# Designing a minibinder for a DUF5615 protein

The target is a bacterial DUF5615 domain-containing protein.

Target sequence: MSPKYLIDVNLPYYFSFWNNPEYIHQLDIERTAKDSDIWSYAQRGAMTIVTKDSDFSNRMLVSLPPPRVIHFRVGNITMKAFHSLVAGIWNEAIELSENYKLVVIFDDKIEAFN

Starting binder: MSAEEKEELVRRRIKELLRERGVDVEGLPIEVRVIRLGGKPAFMVVIDDYLAFILRDDPRKEEKLREAAEKYVELRRQ

Predicted structure:
């Protein structure tokens, strides 16, 4: 089974919401990969990049899928707060990402763009 | 108030905000659906199958609807 989601290096490696075969973490590919390499990897696999880095979302706005992007724009929060956030919104974020090329998650809203 | 009544109020409000910003809202598809987000009520607003917003049903809703209207205009200008 090929993974559907690529978790970038700045997101937790051990995390209950992406602890299954649908997810691959950048650390399992190449720790120091450039953003362009991650983009190309996700593009080849028709994946969704999950990231905290606005560079991926900015590129997605002017690109066609694949890849797609889920961008956490939540600032510096604790791991406990991040887990609680994701628990509250992950099902909706995933559903949106199937229909929109870019999903941006804030602490108080979600935006999605085609 | 029913979910449908809430949806219509939000739909009318987003149309007003878009109209105020110079958008011709006649024939512009706008869908509003009441959903649950983390077990709490929220609205999903979809404009022209191009931009979607999920906003909690709380007092900050009006501010977020204004942000959505502004975002739509900004993106369509490009």
């Amino acid at each position: 089974m090929s993974p559907k989601y690529l978790i970038d290096v700045n997101l937790p490696y051990y995390f209950s919401f992406w602890n299954n075969p649908e997810y691959i973490h950048q650390l399992d590919i190449e720790r120091t990969a450039k953003d362009s390499d991650i983009w190309s990897y996700a593009q080849r696999g028709a994946m969704t990049i999950v990231t905290k880095d606005s560079d991926f979302s900015n590129r997605m706005l002017v690109s066609l899928p694949p890849p797609r992007v889920i961008h956490f724009r939540v600032g510096n929060i604790t791991m406990k707060a991040f887990h609680s956030l994701v628990a509250g919104i992950w099902n909706e974020a995933i559903e949106l990402s199937e229909n929109y090329k870019l999903v941006v998650i804030f602490d108080d809203k979600i935006e999605a763009f085609n | 108030m029913s979910a449908e009544e809430k949806e219509e109020l939000v739909r009318r409000r987003i149309k007003e905000l878009l109209r105020e910003r110079g958008v011709d809202v006649e024939g512009l598809p706008i869908e509003v659906r009441v959903i649950r987000l983390g077990g709490k009520p929220a609205f999903m607003v979809v404009i022209d199958d191009y931009l979607a917003f999920i906003l909690r049903d709380d007092p900050r809703k009006e501010e977020k609807l204004r942000e959505a209207a502004e975002k739509y205009v900004e993106l369509r200008r490009q």

None of these binders has been made or tested; all structures and binding outcomes are predictions.

## The first strand and its surroundings

Problem: Binder L37, on the first strand, rests against target helix residues I89 and E92. Is the L37G variant predicted to bind more strongly?

Solution: No, it is predicted to bind far more weakly. G37 only grazes target G88, and new polar contacts elsewhere do not compensate, probably because glycine leaves a hydrophobic patch uncovered.

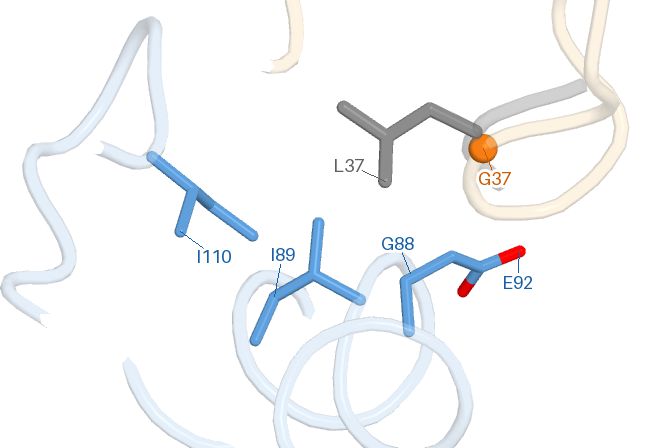
L37G beside target G88, I89 and E92, with the old side chain gray, the new orange and target residues blue. Each close-up shows one of several predicted models, with close polar atoms joined by dashes; the text counts only contacts that most of the models share.

Problem: Binder R36 brushes target E92, I54 contacts target L96 and I110, and E67 salt-bridges target K109. Should R36Q/I54N/E67R count as a gain-of-binding variant?

Solution: No, it loses much of its predicted binding, and no reliable pose emerges. Burying polar asparagine or reversing the charge beside target K109 could each contribute.

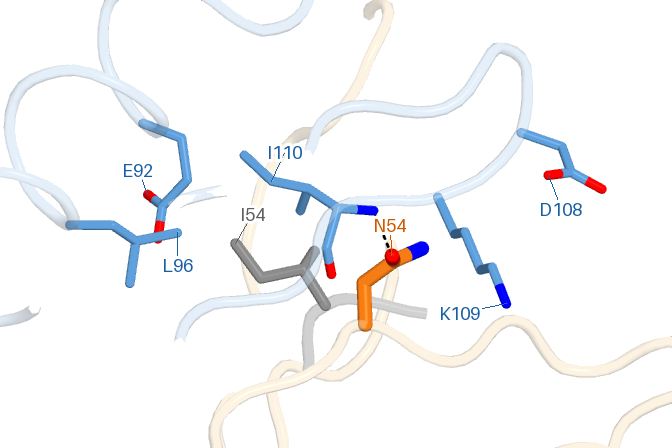
I54N near target L96 and I110.

Problem: L37R replaces the leucine lying against target I89 and E92. Does it bind more tightly than the starting design?

Solution: No; modelled binding is far weaker, with no dependable placement. Despite acidic target E92 nearby, this patch seems to prefer a nonpolar partner.

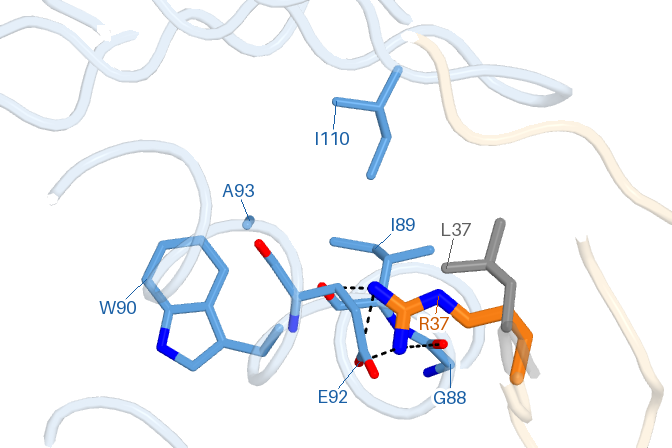
L37R near target I89, E92 and I110.

## The second helix and third strand

Problem: Binder K64, on the second helix, salt-bridges target loop residue D108. With K64H, would the binder hold on more firmly?

Solution: Yes, more firmly by prediction, and this becomes the best design so far. H64 hydrogen-bonds to target D108 and leans on target K109, suggesting that a compact ring fits this loop better than flexible lysine.

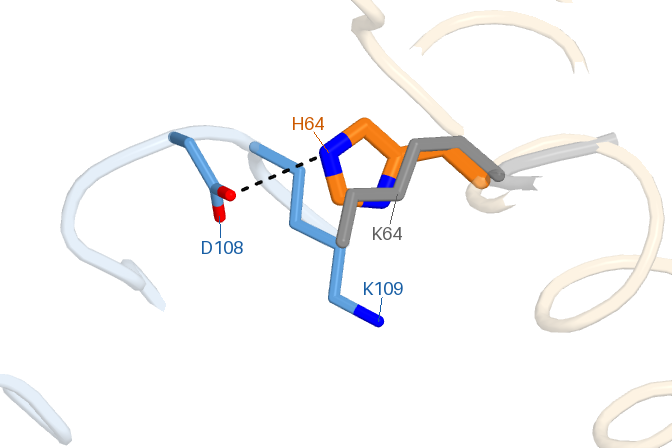
K64H beside target D108 and K109.

Problem: On the binder's third strand, F53 lies against target E111, while R56 skims target I89 and D108. Is F53M/R56Y a weaker or stronger partner?

Solution: Stronger, the prediction says, so both substitutions join K64H. M53 retains its contact, Y56 settles against target D108, and binder L37 now reaches target I110. Closer packing may explain the gain, though neither substitution is tried alone.

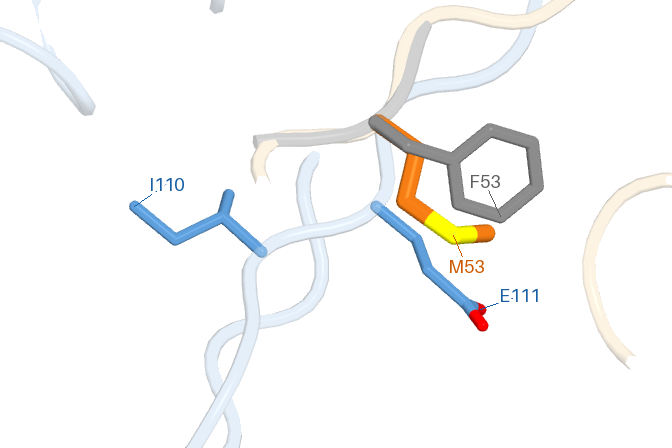
F53M beside target I110 and E111.

Problem: Binder helix residues K71 and L75 both touch target F113. Is K71R/L75W predicted to bind more strongly?

Solution: No, predicted binding is comparable, and neither substitution is kept. R71 salt-bridges target E111 but approaches positive K109, while W75 adds target L61, K101 and N114. Extra contacts alone evidently guarantee nothing.

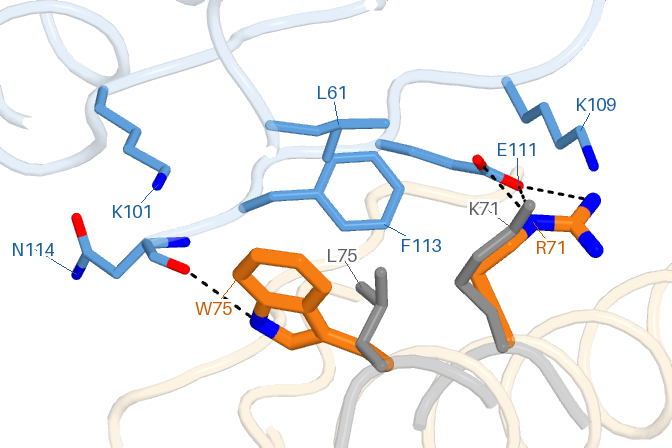
K71R/L75W near target E111, F113 and N114.

Problem: Binder A52 touches target Y100, I54 touches target E92 and I110, and their backbones pair with target A112 and I110, respectively. Does A52W/I54R gain binding?

Solution: No, the computed loss is large. Both backbone pairings disappear, as does binder D49's hydrogen bond to target N114. The larger side chains probably pry the strands apart.

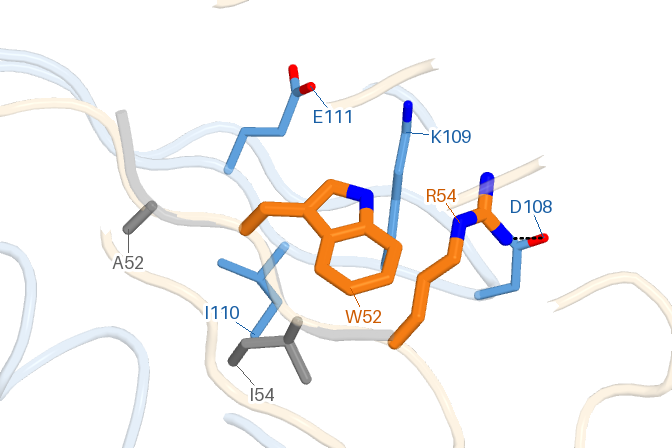
A52W/I54R near target K109, I110 and E111, with the old binder overlaid on the new pose.

Problem: Binder G38 and Y50 make backbone hydrogen bonds to target G88 and N114, respectively, and L75 meets target F113. Does G38L/Y50H/L75I bind more tightly than the best design so far?

Solution: No; predicted binding is weaker. H50 keeps its backbone bond but loses packing, and I75 still meets target F113. L38 contacts the target helix without the hydrogen bond, and binder L37 leaves target E92, so the loop may need glycine's flexibility.

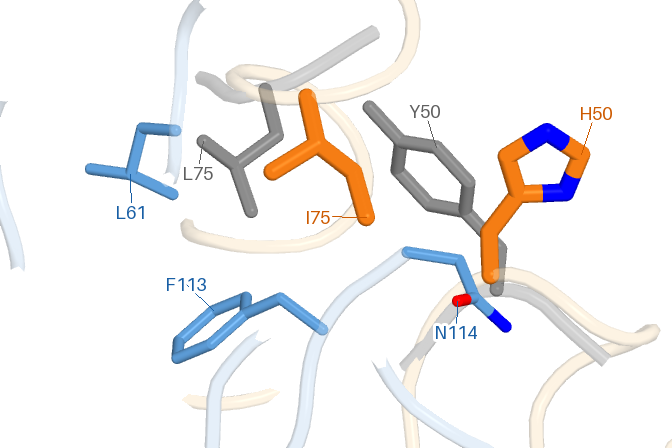
Y50H/L75I near target F113 and N114.

## The sheet facing the target helix

Problem: Binder M44 grazes target E92 and L96, I54 contacts target E92 and I110, and E67 pairs with target K109. Would M44F/I54K/E67Y grip more firmly?

Solution: No, much less firmly in the model. F44 meets target L96, K54 salt-bridges target E92, and Y67 hydrogen-bonds to target E111. However, the bridge to target K109 goes, along with hydrogen bonds from binder D49 and H64. Partly burying lysine may add to the cost.

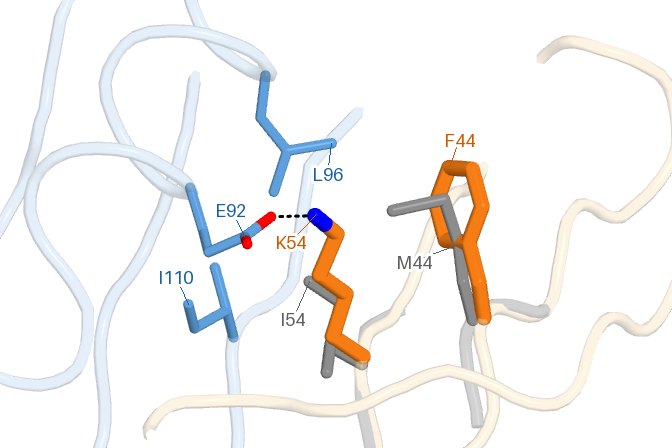
M44F/I54K near target E92, L96 and I110.

Problem: Binder G38 bonds to target G88, while L51 and A52 sit against target F113 and Y100. Is G38S/L51W/A52Y a weaker or stronger partner?

Solution: Far weaker by prediction, with no trustworthy pose. As with A52W, an aromatic at binder position 52 may crowd the paired strands, although other substitutions accompany both.

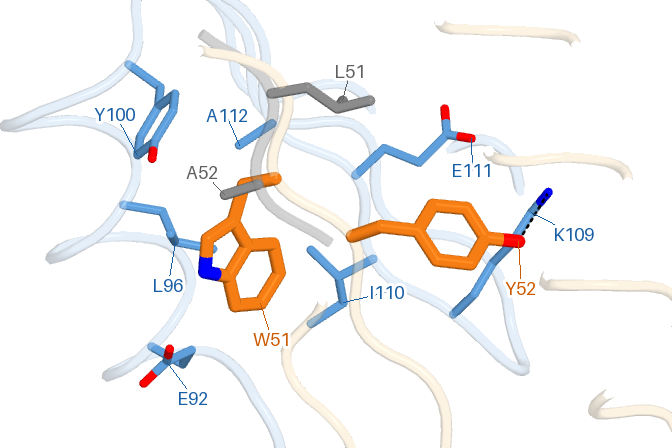
L51W/A52Y near target L96, Y100 and A112.

Problem: Binder I54 nestles against target E92 and I110, and Y56 against target D108. Is I54H/Y56H expected to bind more strongly?

Solution: No, it is expected to bind much more weakly. The histidines hydrogen-bond to target E92 and D108, but binder L37 loses target E92 and I110. A polar ring at binder position 54 may disturb the neighbouring hydrophobic packing.

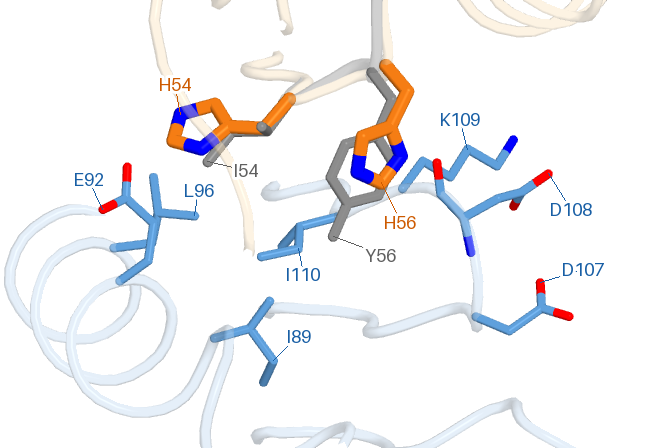
I54H/Y56H near target E92, L96 and D108.

Problem: Binder L37 covers target I89, E92 and I110. Should L37E be considered a gain-of-binding variant?

Solution: No, predicted binding drops sharply. E37 still reaches target I89 but loses I110, and its negative charge probably repels target E92.

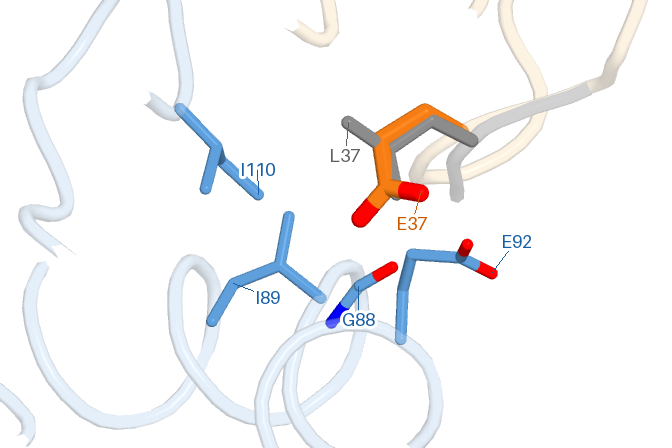
L37E beside target I89, E92 and I110.

Problem: Binder M44 lightly touches target E92 and L96, Y50 lies against target N114, and E70 has no lasting contact. Does M44K/Y50R/E70R bind more tightly?

Solution: Yes, modelled binding is tighter, and all three substitutions carry forward. K44 salt-bridges target E92, R50 keeps the backbone bond to target N114, and binder K71 gains a bridge to target E111. R70 makes no steady contact. Added positive charge may suit this acidic surface, but individual contributions are unresolved.

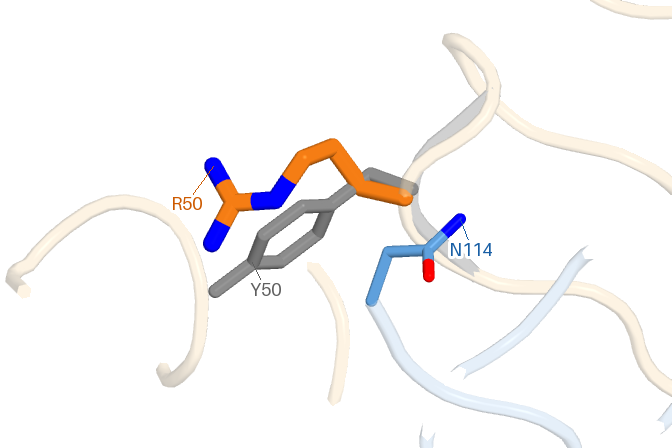
Y50R beside target N114.

Problem: Binder L37 contacts target I89, E92 and I110, while E67 bridges to target K109 near E111. Would L37A/E67K hold the target more firmly?

Solution: No, the predicted hold is less firm. A37 merely brushes target G88, and K67 hardly reaches target K109. Lost packing and the lost salt bridge could both matter.

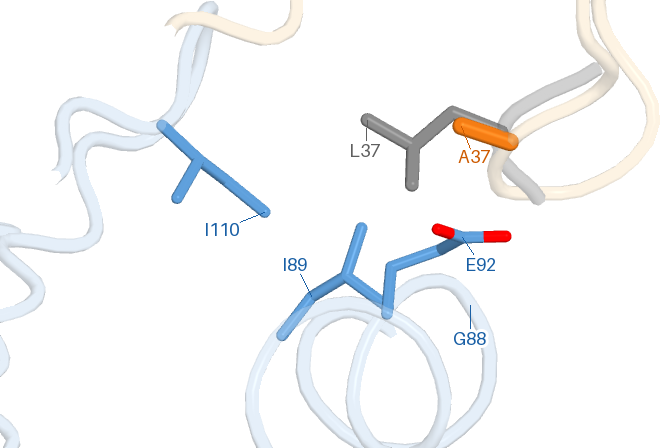
L37A near target G88, I89 and E92.

Problem: L37W replaces that same leucine against target I89, E92 and I110. Is this variant a weaker or stronger partner?

Solution: Weaker, as modelled. W37 keeps target I89 and I110 but trades E92 for D108 and K109. Shape apparently matters here as well as hydrophobicity.

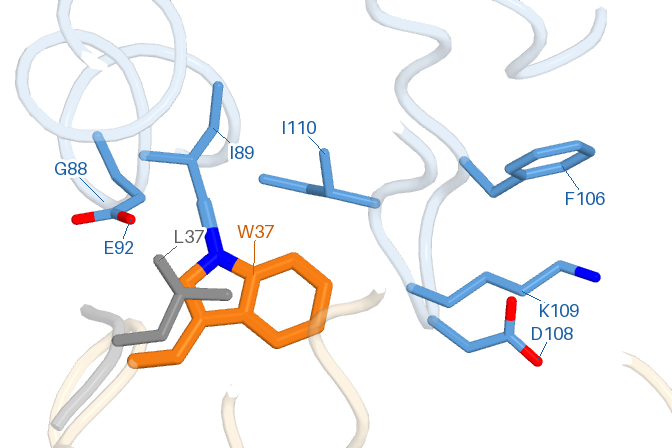
L37W near target I89, D108, K109 and I110.

## Along the paired strands

Problem: Binder D49 hydrogen-bonds to target N114, L51 touches target F113, and L55 has no regular partner. Is D49S/L51V/L55R predicted to bind more strongly?

Solution: No, it is predicted to bind far more weakly. The pose shifts: binder V51 and M53 take over the backbone pairings with target A112 and I110, and binder K44 loses its salt bridge. The strand seems to slip by two residues, though which substitution drives this is unclear.

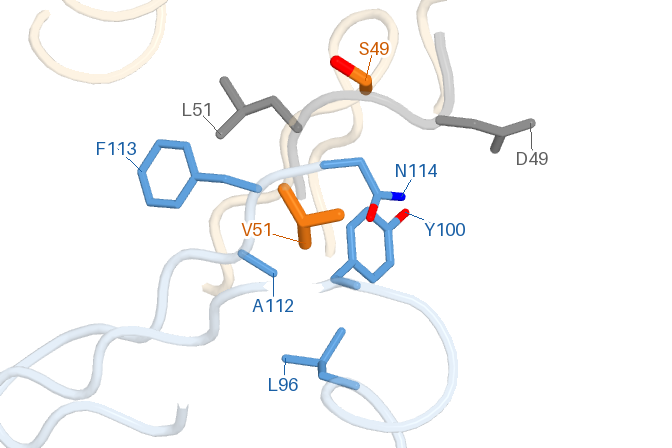
D49S/L51V near target Y100, A112 and N114.

Problem: Binder K40 lacks a steady contact, L51 meets target F113, and E67 bridges to target K109. Does K40R/L51M/E67D gain binding?

Solution: No, the computed effect is neutral, and the variant is set aside. R40 stays unengaged, while M51 and D67 keep those partners, probably because each substitution preserves the original chemistry.

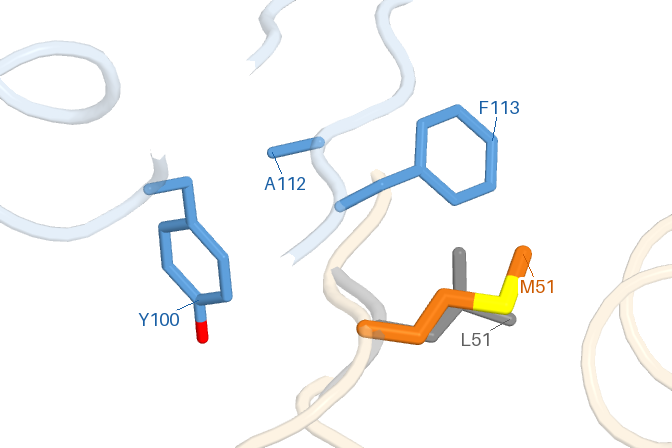
L51M beside target F113.

Problem: Binder K44 salt-bridges target E92, and I54 rests on target E92 and I110. Does K44E/I54L bind more tightly than the best design so far?

Solution: No, predicted binding is essentially unchanged, and neither substitution is kept. E44 faces the like charge of target E92, while L54 preserves its contacts and adds target L96. Either leucine offsets the lost bridge, or that bridge contributes little.

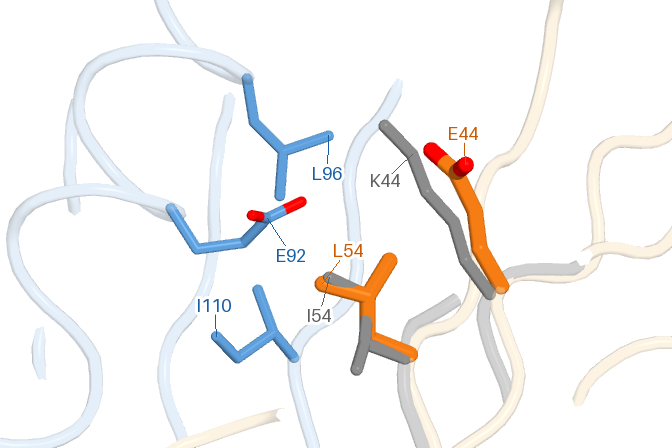
K44E/I54L near target E92, L96 and I110.

## The whole interface

The best design overall carries M44K/Y50R/F53M/R56Y/K64H/E70R and is predicted to bind far better than the start, with a confidently modelled interface.

Final binder: MSAEEKEELVRRRIKELLRERGVDVEGLPIEVRVIRLGGKPAFKVVIDDRLAMILYDDPRKEEHLREAARKYVELRRQ

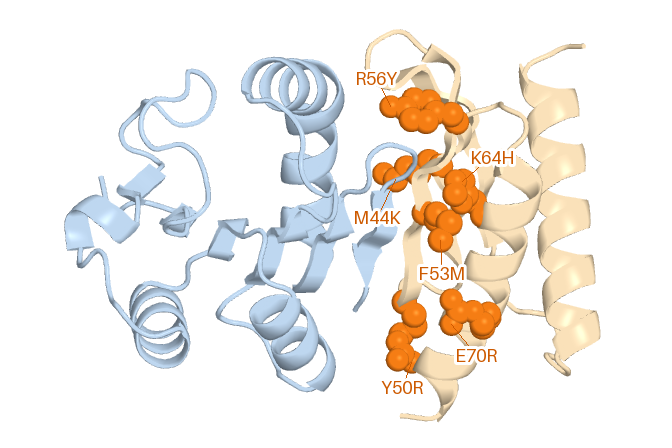
The final complex, with the target pale blue, the binder pale orange and substituted side chains as orange spheres.

The predictions favor a binder strand whose positions 50, 52 and 54 pair through the backbone with target N114, A112 and I110. On the binder, they favor leucine at 37, where every replacement fares worse, and histidine at 64 beside target D108. Combined substitutions suggest, less certainly, glycine at 38, alanine at 52, isoleucine or leucine at 54, and an acid at 67. Leucine or methionine at 51 and a hydrophobic residue at 75 cover target F113. Binder M53 with Y56 is favored as a pair, and K44, R50 and R70 as a group.

The predictions argue against charged, tiny or oversized side chains at binder position 37 and, more tentatively, against bulk at 52 and polar or charged residues at 54.